# Minibinder variants against a DUF2267 domain-containing protein

The target is a DUF2267 domain-containing protein from Pseudonocardiaceae.

Target sequence: MQEHEIVSAVKQTSGLESDDHAKDATQATLWVLGQRLAGGEPGDVASQLPAGVAEALPTIGEGETFGVEEFYRRVADQEGRGCTQDGAREHARAVVAALKAGISEGEFADLEAQLPNGYGDLLATGPVTEHR

Starting binder: SNYLSSEEVRELEEELEEFEEESKNNRINGEALYYILKRLEELDAEDALRLLRRLYEFLKEQGYHFFQRVVAVEMREIRARAAQ

Folding the sequences together gives this model.
């Protein structure tokens, strides 16, 4: 998938107005996701991302263990722009929704399988990812 | 209590120089950066922050704004740990 497709999808889902801000949110989410999953990263997720954002997803090394609330706190810190933890939650869920739509079902399922059960909020398994 | 020797600090500085040189000609290698950051966490805070400030300025000069923020967050985390 192309970078502008991810950015557009994230803007639509999150309500972010700026392409630059949506890209920052995407990269922040991917960086923190890599911190959580390093050493256990699913197959070819990074290879299905455009070069401009794929570099933000570390895939090798030792991952850190933390729950989804700390995930959102880290995304807020990494995104900057005065982003709150609640804002980071909305942005991170938008990024995950874009990944779900843009990478293969098998690669997304592998990603889901590596996250503990407490990450259901991030994975948007309910109505949050539904269109309007 | 977890200080690296002067030789080990120099070796990390050389790895940082290689990373910076590669980053001038290629996209940032996020895997390499992550590895460097984890190793910098093993230094005392003064040495780590000195090298991180250098890396921050390099990324700023090159226009790598996202990775500039990655480094800024790492510096904040190291300062917070040192204050405990």
């Amino acid at each position: 998938m192309q970078e502008h497709e991810i950015v557009s999808a994230v803007k639509q889902t999150s309500g972010l107005e700026s392409d630059d801000h949506a890209k920052d949110a995407t990269q922040a989410t991917l960086w923190v996701l890599g911190q959580r999953l390093a050493g256990g990263e699913p197959g070819d997720v990074a290879s299905q991302l455009p070069a401009g954002v794929a570099e933000a997803l570390p895939t090798i090394g030792e991952g850190e263990t933390f729950g989804v609330e700390e995930f959102y706190r880290r995304v807020a810190d990494q995104e900057g722009r005065g982003c709150t933890q609640d804002g980071a939650r909305e942005h991170a869920r938008a990024v995950v929704a874009a990944l779900k739509a843009g990478i293969s079902e098998g690669e997304f399922a592998d990603l889901e399988a590596q996250l503990p059960n407490g990450y259901g909020d991030l994975l948007a398994t309910g109505p949050v990812t539904e269109h309007r | 209590s977890n200080y690296l020797s002067s030789e080990e600090v120099r070796e990390l500085e050389e790895e940082l120089e290689e990373f910076e040189e590669e980053s001038k000609n290629n996209r940032i290698n996020g895997e390499a950066l992550y590895y460097i950051l984890k190793r910098l966490e093993e230094l005392d805070a003064e040495d780590a922050l000195r090298l991180l400030r250098r890396l921050y300025e390099f990324l700023k000069e090159q226009g790598y704004h996202f990775f500039q923020r990655v480094v800024a967050v790492e510096m904040r985390e190291i300062r917070a740990r040192a204050a405990q």

Every structure and effect reported here is computed rather than measured.

## Helices 2 and 4 of the binder

If the binder is given glycine 30 to valine and arginine 69 to tyrosine, it will likely bind much worse. In the parent, the best design so far, Gly30 grazes target Trp31 and Glu55, while Arg69 lies against target Gln78, Glu79 and Gly80. The variant has no reliable pose. Valine may crowd a tight spot, or tyrosine may suit the acidic surroundings less than arginine.

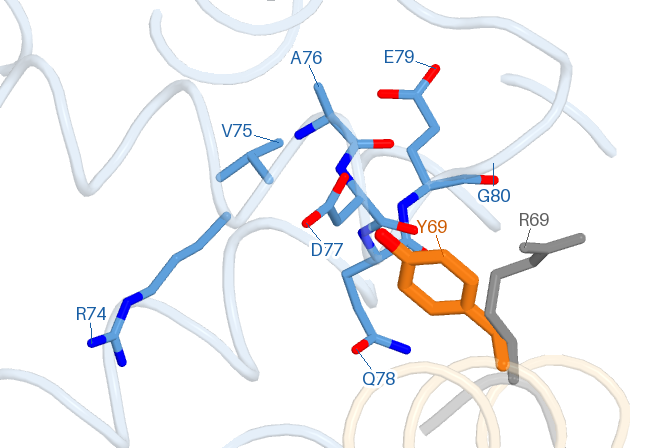
Arginine 69 to tyrosine near target Gln78, Glu79 and Gly80, overlaid on the parent's pose, with the old side chain gray, the new one orange and target residues blue. Dashes in these pictures mark polar contacts in a single prediction; some don't hold up in repeat predictions, and the text doesn't count them.

For glycine 30 to phenylalanine, tyrosine 34 to aspartate and arginine 69 to lysine, the binding outlook is likely very negative. No dependable pose emerges. Although lysine keeps the charge, the variant adds a bulky ring at 30 and removes the one that covers target Trp31 and Pro58 from 34.

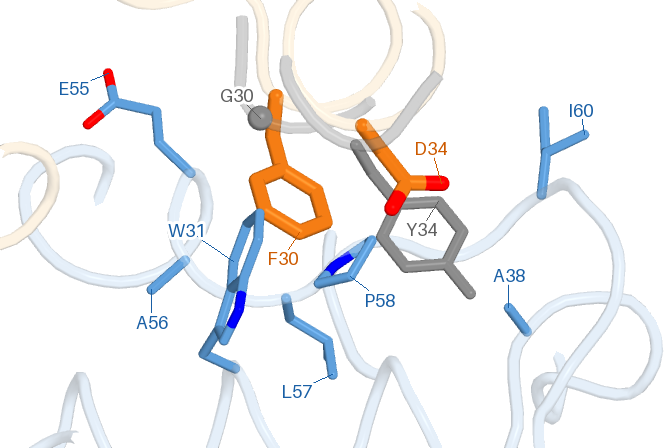
Tyrosine 34 to aspartate and glycine 30 to phenylalanine, overlaid on the parent's pose near target Trp31 and Pro58.

With arginine 69 to glutamate and arginine 76 to tyrosine, predicted binding appears greatly diminished. The placement becomes uncertain. Binder Arg76 can no longer pair with target Asp77, and Glu69 would bring negative charge toward target Glu79, so unfavorable electrostatics are a plausible cause.

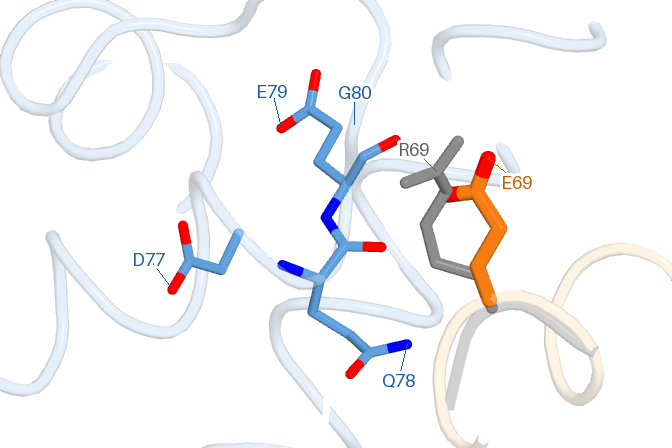
Arginine 69 to glutamate, overlaid on the parent's pose near target Gln78 and Glu79.

Together, glycine 30 to serine, glutamate 31 to serine and arginine 54 to glutamine greatly strengthen the predicted interaction. Binder Ser30 nestles against target Trp31 and Ala56 and hydrogen bonds to the backbone of target Glu55 and Leu57. Ser31 keeps glutamate's contacts with target Thr59 and Ile60 and adds a bond to the Thr59 backbone. Binder Tyr34 gains a hydrogen bond to target Glu64, while position 54 stays off the interface. Short polar side chains seem well suited to this exposed backbone. The variant becomes the parent.

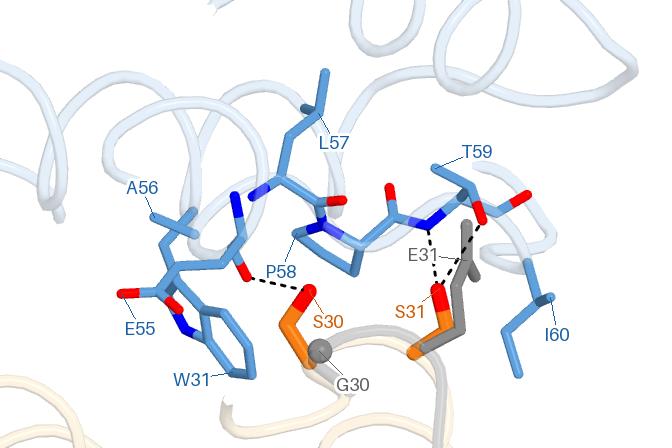
Glutamate 31 to serine and glycine 30 to serine beside target Trp31, Glu55, Leu57 and Thr59.

Consider lysine 38 to glutamine, phenylalanine 66 to valine and valine 73 to threonine. Relative to the parent, predicted affinity is sharply lowered. In the parent, Phe66 sits among target Gln27, Ala28, Trp31 and Ala56, Lys38 pairs with target Glu64, and Val73 touches target Asp77 and Gln78. The variant finds no settled pose, perhaps because valine underfills the ring's pocket while the salt bridge also goes.

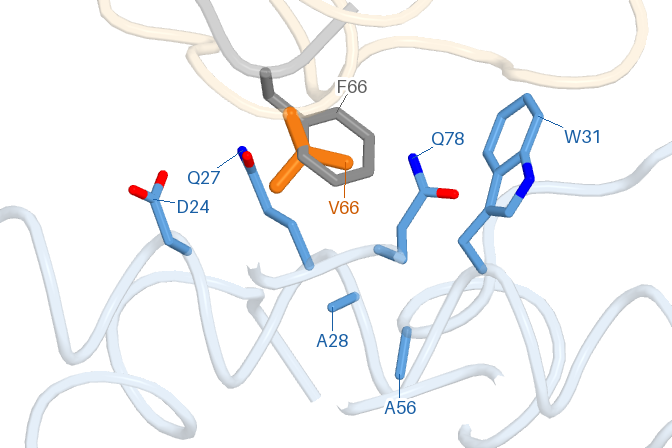
Phenylalanine 66 to valine among target Gln27, Ala28, Trp31 and Ala56.

Given phenylalanine 67 to arginine and arginine 69 to glutamine, the binder will likely bind much worse. Arg67 replaces packing on target Glu55 with a salt bridge, and Gln69 bonds to the target Asp77 backbone but loses target Gly80. Elsewhere, binder Arg27, Ser30 and Phe66 let go of target Ala51, Leu57 and Ala28, respectively. The new polar contacts apparently cannot make up for a looser fit.

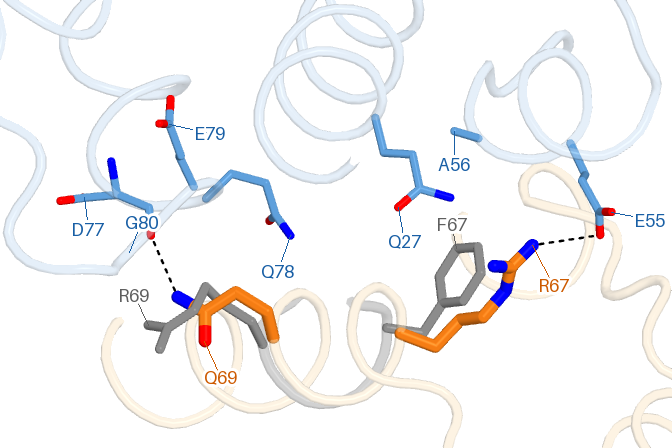
Arginine 69 to glutamine and phenylalanine 67 to arginine near target Glu55, Asp77 and Gln78.

For phenylalanine 67 to glutamine and arginine 76 to isoleucine, the binding outlook is likely negative. Gln67 only brushes target Glu55, and Ile76 gives up a faint contact with target Asp77. Binder Ser30 again loses its bond to target Leu57, suggesting that the ring at 67 helps seat neighboring residues.

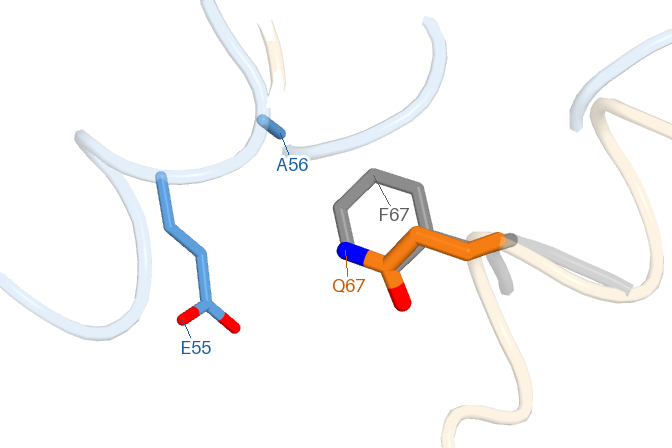
Phenylalanine 67 to glutamine beside target Glu55 and Ala56.

## The rim and the surface around target Trp31

In the presence of arginine 27 to glutamine and glutamate 77 to leucine, predicted binding appears essentially unaffected. Gln27 loses the salt bridge to target Glu55 and most of the packing there and on target Ala51. Leu77 removes a negative charge near target Asp77. These effects may cancel, or both may be minor. The parent stays.

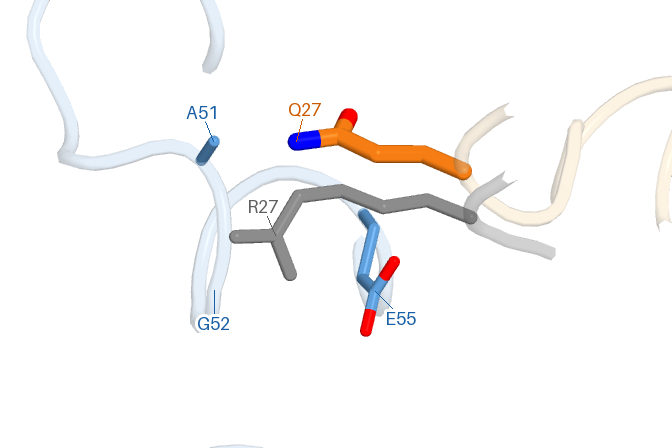
Arginine 27 to glutamine beside target Ala51 and Glu55.

Combining tyrosine 35 to isoleucine, leucine 37 to phenylalanine, lysine 38 to alanine and phenylalanine 66 to tyrosine greatly weakens the predicted interaction. The parent uses the first three positions to reach target Ile60, Trp31 and Glu64, respectively. With no trustworthy pose for the variant, crowding at 37, the missing charge at 38 and an awkward hydroxyl at 66 all remain possible causes.

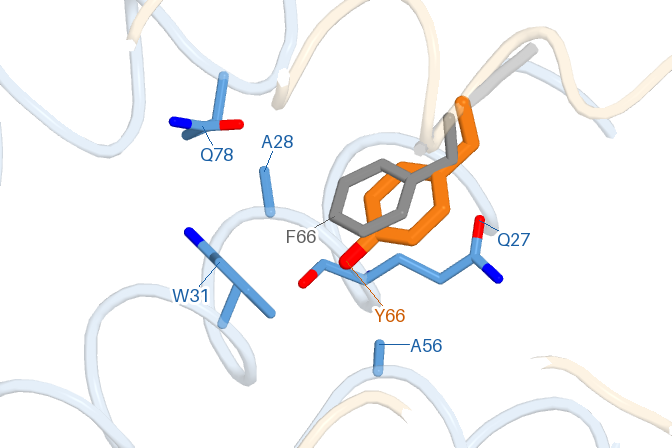
Phenylalanine 66 to tyrosine, overlaid on the parent's pose near target Ala28, Trp31 and Ala56.

Consider leucine 33 to methionine, tyrosine 34 to serine, phenylalanine 66 to tyrosine and valine 73 to isoleucine. Expected affinity falls far below the parent's, and the pose is again unresolved. Binder Leu33, Tyr34 and Phe66 all rest on target Trp31 in the parent. Serine cannot reproduce Tyr34's broad contact, which extends to target Gln35, Pro58, Gly61 and Glu64.

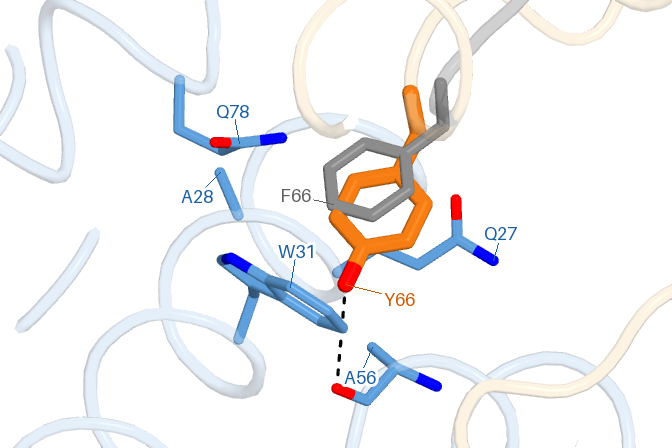
Phenylalanine 66 to tyrosine among target Gln27, Ala28, Trp31 and Ala56.

If the binder receives serine 31 to valine, tyrosine 34 to arginine, leucine 37 to alanine and phenylalanine 66 to leucine, it will likely bind far worse. No clear pose is found. Valine lacks the hydroxyl for bonding to target Thr59, and the other substitutions presumably strip much of the hydrophobic cover from target Trp31.

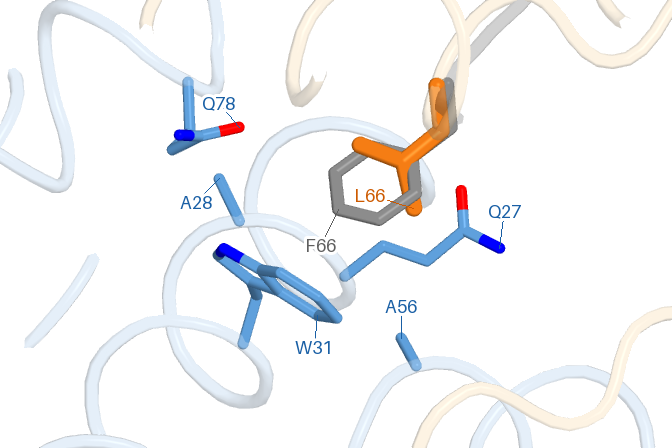
Phenylalanine 66 to leucine, overlaid on the parent's pose near target Ala28, Trp31 and Ala56.

## The loops near target Glu55

For glutamate 8 to glutamine and tyrosine 64 to arginine, the binding outlook is likely positive. Neither original residue holds a steady contact, nor does Gln8. Binder Arg64 takes over the salt bridge to target Glu55 from binder Arg27. Binder Ile28 now packs on that glutamate and bonds to it through its own backbone, and Val70 reaches target Gln78. Better engagement of Glu55 is the likely explanation. This variant is the new parent.

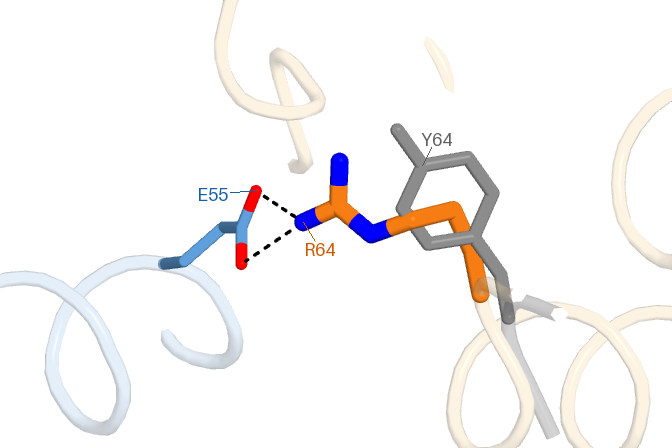
Tyrosine 64 to arginine beside target Glu55.

With isoleucine 28 to threonine, serine 30 to glycine and arginine 64 to aspartate, modelled binding appears diminished. Thr28 hardly reaches target Glu55, and Asp64 forfeits the salt bridge. Gly30 holds a backbone bond to target Glu55 but loses target Trp31 and Leu57. Binder Phe67 gains contact with target Trp31, apparently too little to compensate.

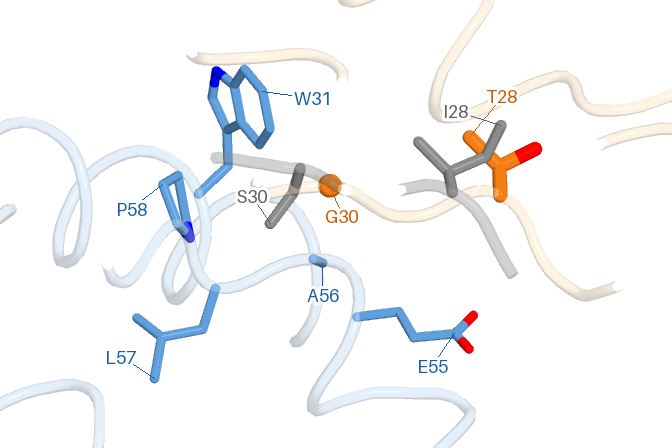
Serine 30 to glycine and isoleucine 28 to threonine near target Trp31, Glu55 and Leu57.

## Helix 4 and its surroundings

As a group, tyrosine 35 to leucine, aspartate 47 to arginine, valine 70 to alanine and glutamate 77 to tyrosine strengthen the predicted interaction. Leu35 packs on target Ile60, with which Tyr35 no longer has steady contact. Ala70 keeps target Trp31 but releases target Gln78, Tyr77 removes the like charge near target Asp77, and position 47 remains off the interface. Binder Ser30 and Phe67 gain target Ala56, and the Phe66 backbone bonds to target Gln78. The smaller alanine may let the helix settle closer, though its contribution is not isolated. All four carry forward.

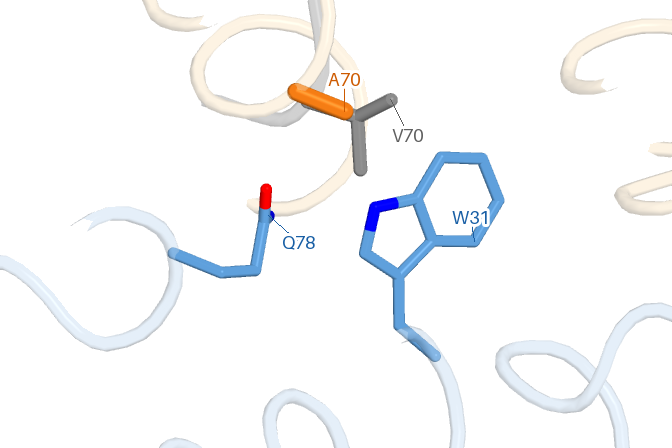
Valine 70 to alanine beside target Trp31 and Gln78.

Consider arginine 27 to alanine, arginine 64 to lysine and alanine 70 to glutamate. Predicted affinity is markedly lowered. Ala27 loses target Ala51 and barely reaches target Glu55, and Lys64 fails to keep the salt bridge despite its charge. Glu70 hydrogen bonds to target Trp31 and touches target Gln78, but partly burying a carboxylate may cost more than it returns.

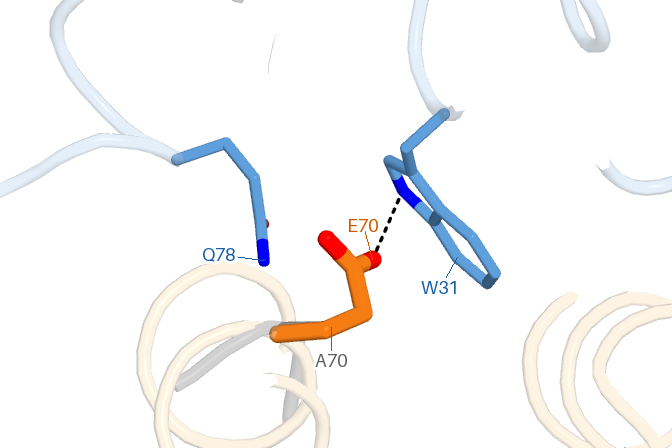
Alanine 70 to glutamate beside target Trp31 and Gln78.

Given glutamate 21 to arginine and alanine 80 to glutamate, the binder will likely bind about as well as before. Neither position has a steady target contact before or after. Binder Arg76 and Tyr77 pick up interactions with target Asp77 without evident benefit, so the parent is kept.

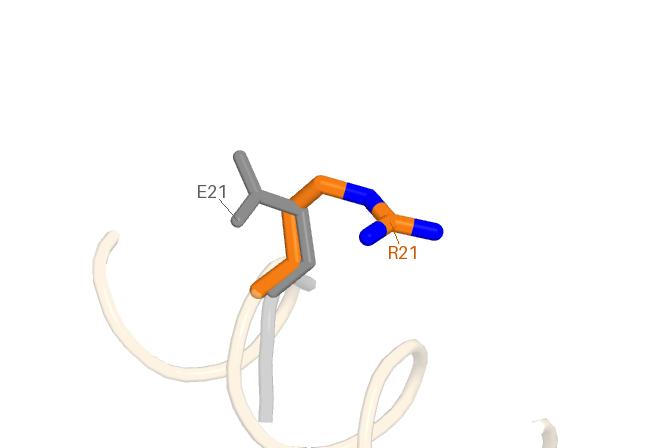
Glutamate 21 to arginine, with no target residue close enough to draw.

For isoleucine 28 to valine, serine 30 to alanine, arginine 69 to alanine and alanine 70 to isoleucine, the binding outlook is likely very negative. Val28 leaves target Glu55. Ala30 adds packing on target Pro58 but loses the bond to target Leu57. Ala69 abandons the parent's salt bridge to target Asp24, its bond to the target Gln78 backbone and its packing on target Glu79. Ile70 still touches target Trp31, but its bulk may push the helices away: binder Leu33, Arg64 and Phe66 all shed contacts, although Val73 gains target Gln78.

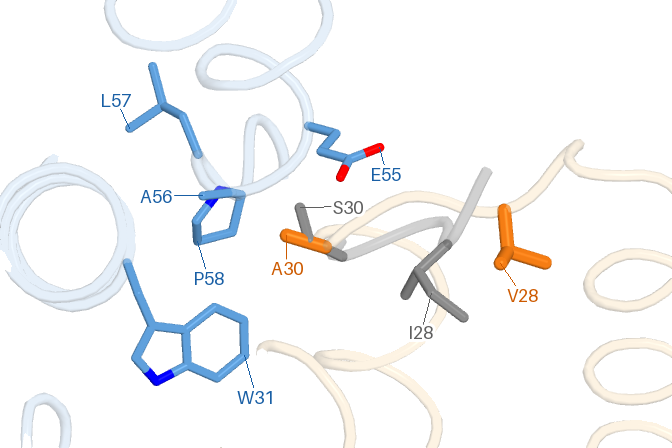
Serine 30 to alanine and isoleucine 28 to valine near target Glu55, Leu57 and Pro58.

## What the target wants

The best design is the parent that introduces Leu35, Arg47, Ala70 and Tyr77. It has a confidently modelled interface and is predicted to bind far better than the start.

Final binder: SNYLSSEQVRELEEELEEFEEESKNNRINSSALYLILKRLEELDAERALRLLRQLYEFLKEQGRHFFQRAVAVEMRYIRARAAQ

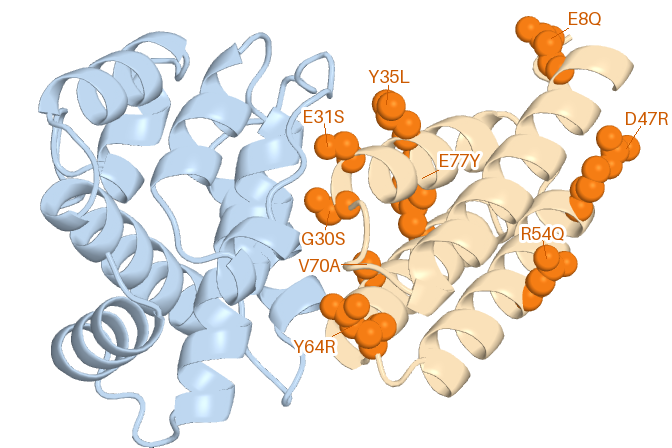
The final complex, with the target pale blue, the binder pale orange and side chains that differ from the start as orange spheres.

Because substitutions come in groups, preferences at single positions are inferences. The predictions favor a hydrophobic cover for target Trp31, built from binder Leu33, Tyr34, Leu37, Phe66 and a small residue at 70. Binder Phe67 and Leu35 extend the packing to target Ala56 and Ile60. Serines at binder positions 30 and 31 suit the exposed target backbone from Glu55 to Thr59.

Around this core, the predictions favor positive charges that reach target acids: binder Lys38 to Glu64, Arg64 to Glu55, and Arg69 to Asp24. Binder Ile28 adds packing and a backbone bond at target Glu55.

They disfavor replacing binder Tyr34, Phe66 or Arg69, even with similar residues, as well as bulk at 30, a large or charged side chain at 70, and polar residues at 67. Extra contacts at the rim, such as those to target Asp77, need not improve predicted binding.